User: What surface does this 80-residue minibinder cover on its target, a bacterial polymerase nucleotidyl transferase domain-containing protein?

Target: MSSETRRDEVLAILQQFKDRRGERYGITRIGLFGSVARGDSGPDSDIDVVYETDAPNLFRASHMRQELEEWMGCHVDVIRLRARMNPRLKARIQNEARYVT

Starting binder: FERELNREGERELDRLAAAARTDDARRAVREMRRDFEELKEEVRAAGPEAARAPASQKRDVIRIVLFELRAWGREYGIRA

Expert: It covers a target helix bearing Leu58, Phe59 and Arg65, a strand with Asp77 and Ile79, and an arginine-rich stretch from Arg82 to Arg92. The binder's fourth helix spans all three, while its second and third help surround Phe59. Every structure and binding outcome here is computed, not measured.

User: What do L39Q and Q57I do to the starting binder?

Expert: Predicted binding is stronger, and this mutant becomes the baseline, the design that further substitutions build on. In helix 4, Ile57 gives up glutamine's hydrogen bonds to target Phe59 and His63 but lies against both, and against Ser62. Binder position 39 stays marginal. Nonpolar packing may suit position 57, though the substitutions come together and binder Asp35 also gains a salt bridge to target Arg82.

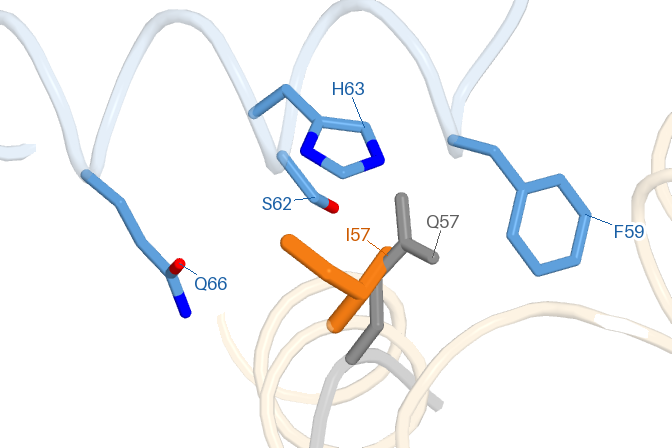
Q57I beside target Phe59, Ser62, His63 and Gln66, with the old side chain gray, the new one orange and target residues blue. Here and below, any dashes link polar atoms that lie close in one sampled model; the text follows the consensus of the predictions, so the two can differ.

User: What about A28K with F67N?

Expert: This is a much poorer predicted binder. The binder's Phe67 ring rests on target Asp77 and Ile79, whereas the small, polar asparagine holds no lasting contact. In helix 2, Ala28 only grazes target Asn86 and lysine finds no partner, so losing the ring is the likelier cause.

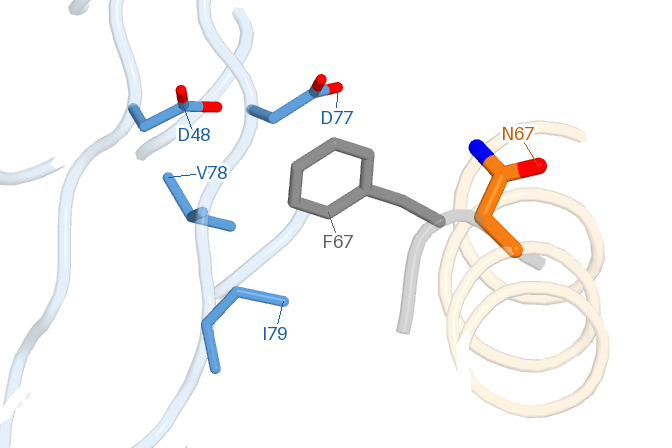
F67N beside target Asp48, Asp77, Val78 and Ile79.

User: And D60Q, F67I and Y76F?

Expert: Predicted affinity decreases. Along helix 4, Gln60 replaces a salt bridge to target Arg65 with a hydrogen bond, Ile67 loses touch with the target strand, and Phe76 lacks the hydroxyl that bonds to target Asn86. Any of these could contribute.

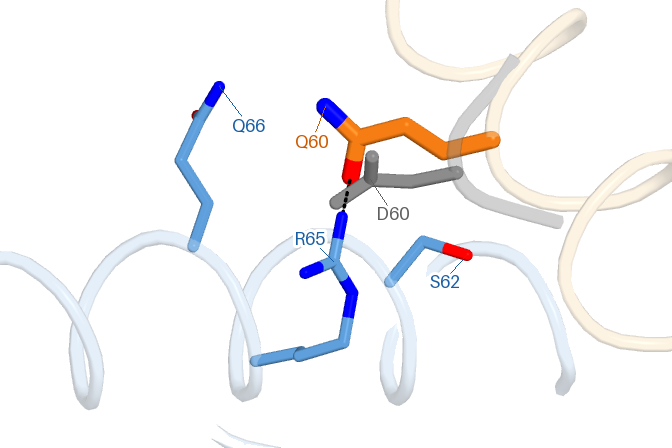
D60Q beside target Ser62, Arg65 and Gln66.

User: How does D35I with D60N fare?

Expert: The pair is predicted to destabilize the complex. Ile35 in helix 2 leans on target Arg84 instead of pairing with Arg82. Binder Asn60 keeps aspartate's size and hydrogen-bonds to target Arg65, but has no charge. Removing two acids that face arginines probably costs electrostatic attraction.

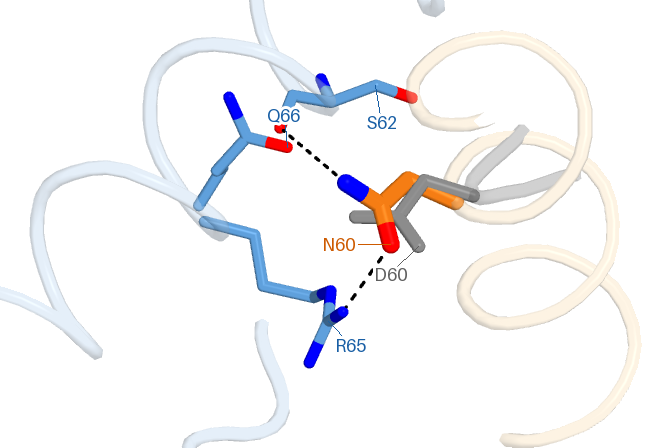
D60N beside target Ser62, Arg65 and Gln66.

User: What happens with D60H and E75Y?

Expert: Predicted binding is far weaker. Binder His60 offers target Arg65 a hydrogen bond in place of the salt bridge. Near the end of helix 4, Tyr75 still touches target Arg88, Leu89 and Arg92 but loses the charge pairing with Arg92. All three mutants lacking Asp60 fall behind, suggesting that its charge matters, although none changes it alone.

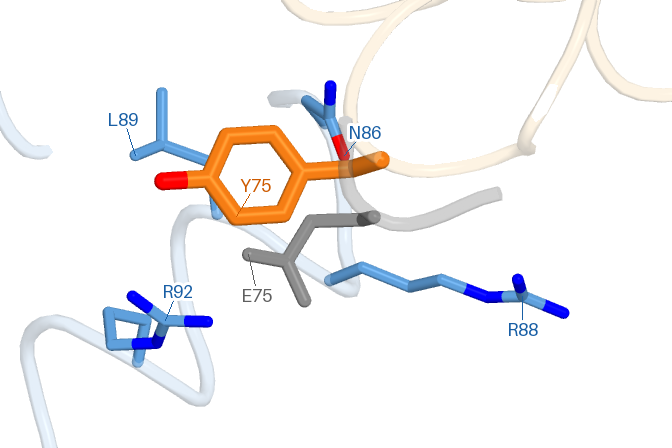
E75Y beside target Asn86, Arg88, Leu89 and Arg92.

User: What about two tyrosines, I57Y and R63Y?

Expert: Predicted affinity decreases sharply. Binder Tyr57 leaves target Phe59 and lies against His63 and Gln66. Binder Tyr63 hydrogen-bonds to target His75 and Asp77, replacing arginine's salt bridges to Glu69 and Asp77. Those bridges may be worth more than the relief of removing a positive charge near target Arg65.

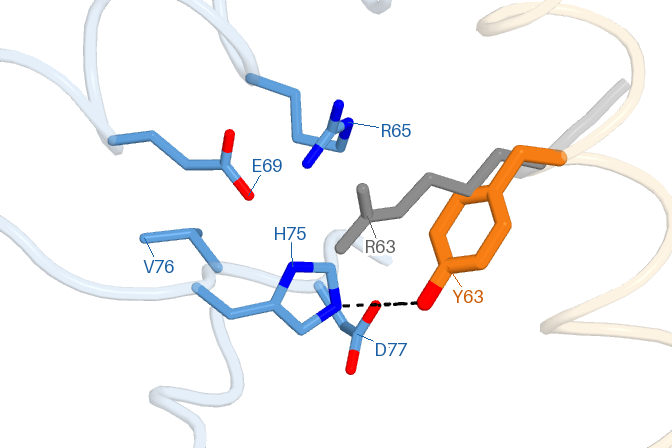
R63Y beside target Arg65, Glu69, His75 and Asp77.

User: And F67K with A71Y?

Expert: This mutant is a poorer predicted binder. Its Lys67 forms a salt bridge with target Asp77 but lets go of Ile79. Where binder Ala71 meets only target Leu89, tyrosine also reaches Phe33 and Ile79 and hydrogen-bonds to Asp48. These additions may not repay the loss of Phe67, or bulk at 71 may carry its own cost.

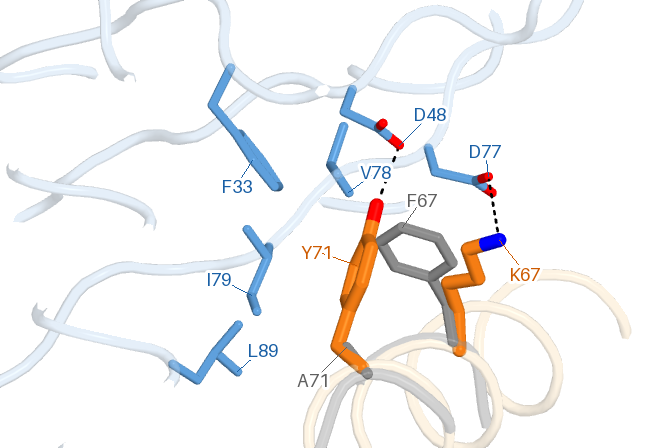
A71Y and F67K beside target Phe33, Asp48, Asp77, Ile79 and Leu89.

User: What do E31S and Q39P do?

Expert: Predicted binding is about the same, and neither substitution is kept. Both sit in helix 2, at the fringe of the interface. Ser31 loses a faint contact with target Asn86, and Pro39 skims target Leu58 as glutamine does. Proline can disturb a helix, and binder Asp35 loses its salt bridge, yet no clear penalty appears.

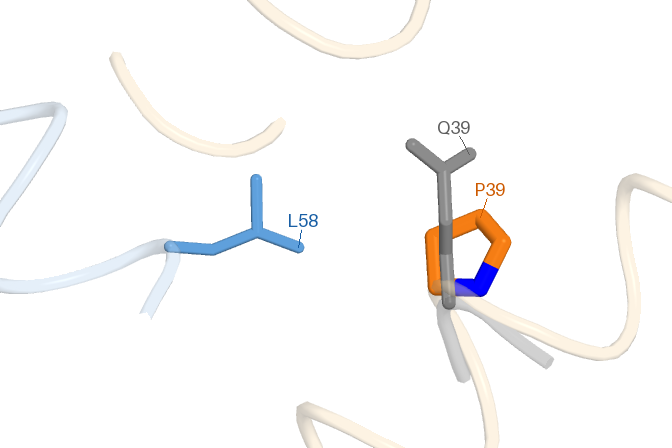
Q39P beside target Leu58.

User: How about E42V and V61W?

Expert: They are predicted to destabilize the complex greatly. Glu42 in helix 2 hydrogen-bonds to the backbone of target Asn57 and Leu58, which a valine side chain cannot do. In helix 4, Trp61 keeps target Leu58 but loses Phe59, as do binder Phe1, Val43 and Ala46. A lost polar anchor and an oversized ring could both unsettle this patch.

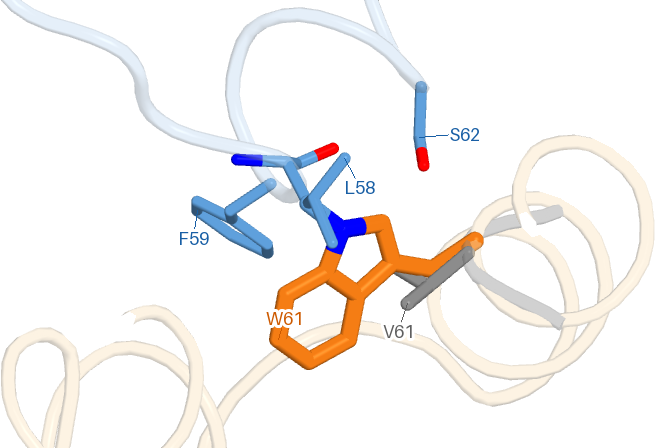
V61W beside target Leu58, Phe59 and Ser62.

User: What about E31R with I57L?

Expert: Predicted binding is weaker. Binder Leu57 touches target Phe59, Ser62 and His63 just as isoleucine does, and Arg31 loses only a glancing contact with target Asn86. The contacts do not explain this result.

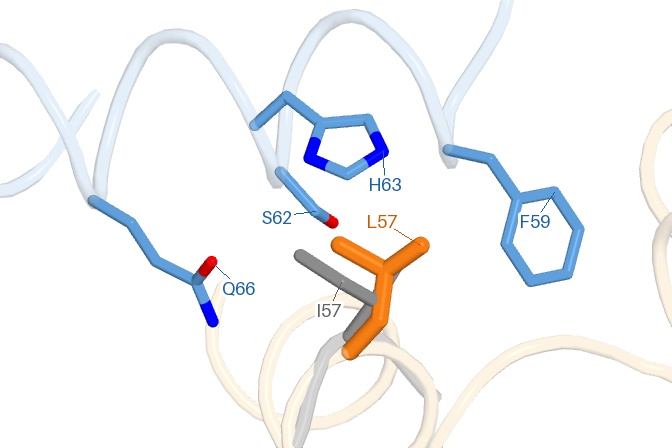
I57L beside target Phe59, Ser62, His63 and Gln66.

User: And E49T with A53I?

Expert: Predicted affinity decreases. In helix 3, Thr49 loses glutamate's hydrogen bond to target Asn57 and its contact with Phe59. Ile53, in the following binder loop, still touches that ring, but binder Ala50 no longer does. A looser enclosure of Phe59 is a plausible cause.

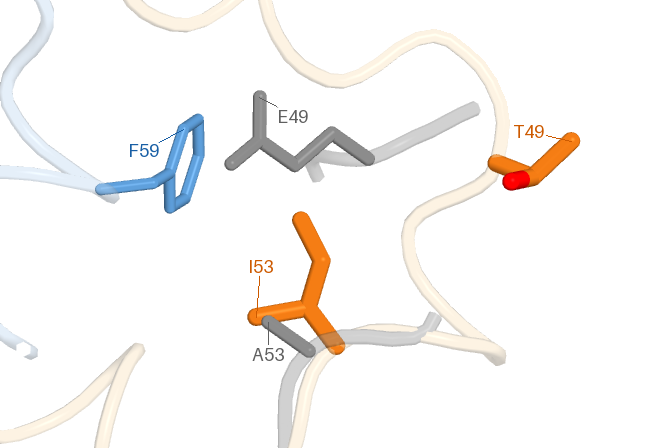
E49T and A53I beside target Phe59, with the old binder laid onto the new pose.

User: What comes of V61I and E68L?

Expert: Predicted affinity is essentially unchanged, so the baseline stays. Binder Ile61 covers target Leu58 and Phe59 as valine does. Further along helix 4, Leu68 gives up a salt bridge to target Arg82 and only brushes Ile79. That bridge may be dispensable, or offset by new hydrogen bonds to target Ser62.

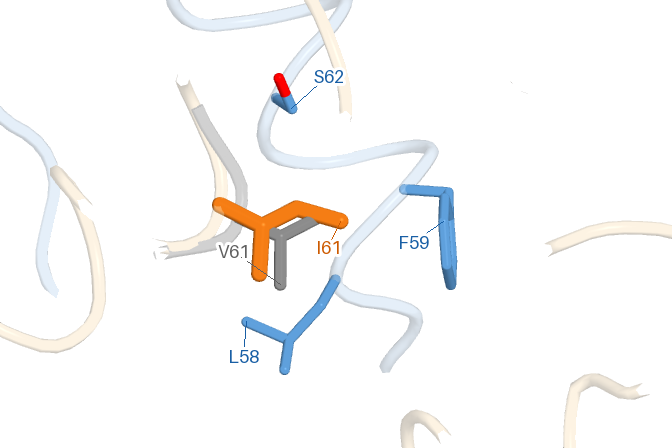
V61I beside target Leu58, Phe59 and Ser62.

User: What about A46H, E49D and E75M?

Expert: This mutant is a better predicted binder, and all three substitutions join the baseline. In a binder loop, His46 adds target Asn57 to alanine's contact with Phe59, while the shorter Asp49 preserves glutamate's contacts with both. Binder Met75 loses the salt bridge to target Arg92 but still lies along Arg88, Leu89 and Arg92. Its flexible, nonpolar chain may suit leucine and the arginines' hydrocarbon stems, though no single substitution can take the credit.

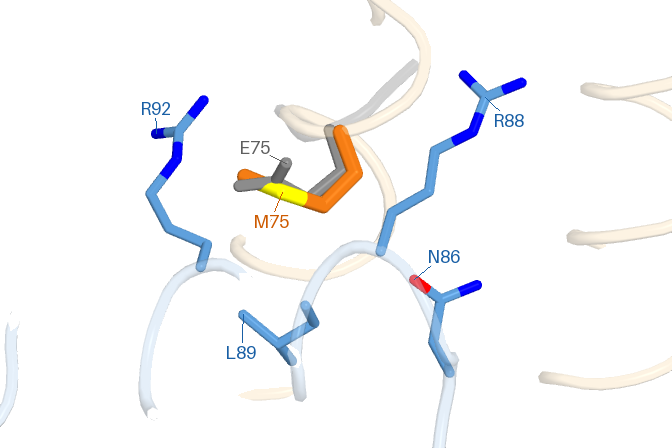
E75M beside target Asn86, Arg88, Leu89 and Arg92.

User: How do E42D and W72Q fare?

Expert: They are predicted to stabilize the complex, and both are carried forward. Binder Asp42 no longer touches target Pro56 but keeps the backbone hydrogen bonds to Asn57 and Leu58. In helix 4, Gln72 meets target Asn86 and Leu89, where the baseline's tryptophan meets only Asn86. A shorter acid may anchor with less loss of flexibility, or glutamine may better fit this partly polar spot.

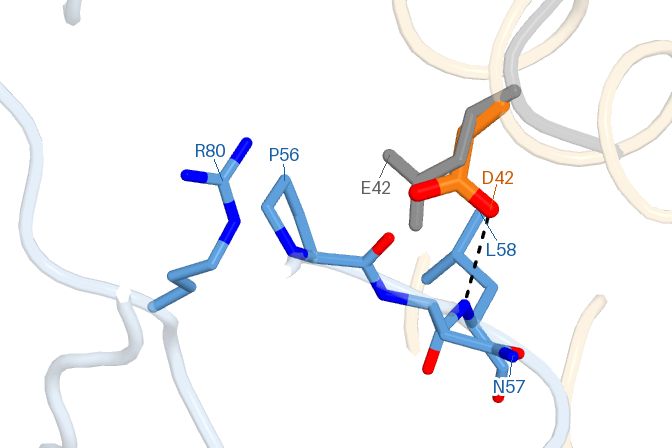
E42D beside target Pro56, Asn57, Leu58 and Arg80.

User: And V43L with F67M?

Expert: Predicted binding is weaker than the new baseline's. Leu43 in helix 2 touches target Leu58 as well as Phe59, but its neighbor Asp42 loses its hold on target Asn57. Binder Met67 retains contact with target Asp77 and Ile79. The disturbed anchor may be responsible, or a flat ring may cover the strand better than a flexible chain.

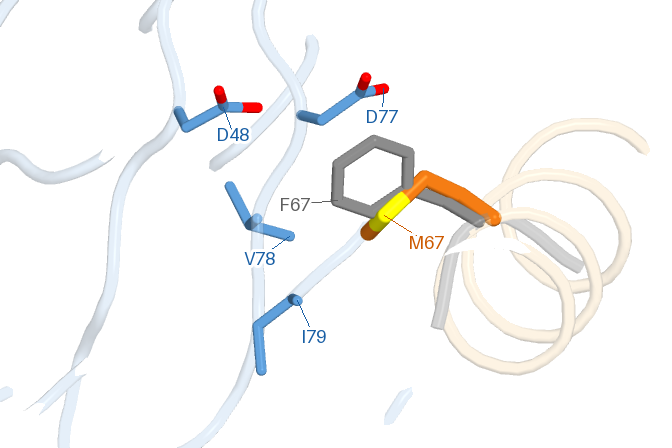
F67M beside target Asp48, Asp77, Val78 and Ile79.

User: What do A53S and A71I do?

Expert: The result is a poorer predicted binder. Its polar Ser53 makes only faint contact with target Phe59, which alanine sits against. Binder Ile71 adds target Phe33 and Ile79 to Leu89. As with tyrosine there, extra contact brings no net gain, although the accompanying substitution could mask a benefit.

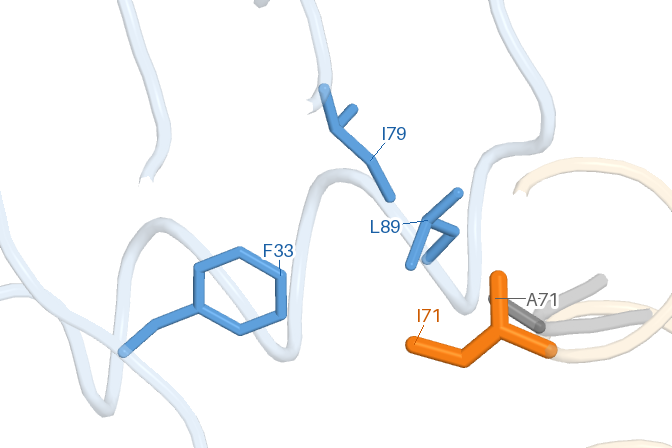
A71I beside target Phe33, Ile79 and Leu89.

User: Which design comes out best?

Expert: The one carrying L39Q, E42D, A46H, E49D, Q57I, W72Q and E75M. It is a far better predicted binder than the start, and its interface is modelled with confidence.

Final binder: FERELNREGERELDRLAAAARTDDARRAVREMRRDFEEQKEDVRAHGPDAARAPASIKRDVIRIVLFELRAQGRMYGIRA

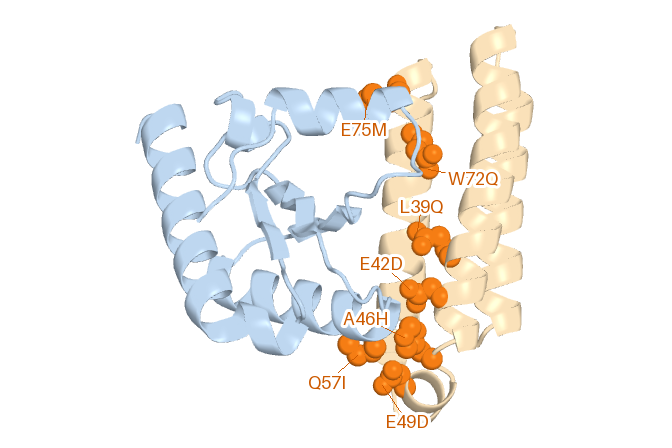
The final complex, with the target pale blue, the binder pale orange and side chains that differ from the start as orange spheres.

User: So what does this target want from a binder?

Expert: The predictions favor compact nonpolar side chains against the target helix bearing Leu58 and Phe59, supplied by binder Val43, Ala50, Ala53, Ile57 and Val61. Beside them, they favor His46 and acids at 42 and 49, gathered around target Asn57. Along helix 4, they favor Asp60 facing target Arg65, Arg63 facing target Glu69 and Asp77, and the Phe67 ring over the target strand. Binder Gln72, Met75 and Tyr76 cover the target from Asn86 to Arg92, where a salt bridge from position 75 appears unnecessary.

Because the substitutions come in groups, these preferences are inferences. With that caution, the predictions argue against neutralizing binder position 42 or 60, replacing Arg63 or Phe67, putting large aromatics at 57 or 61, and enlarging Ala71 merely to add contacts.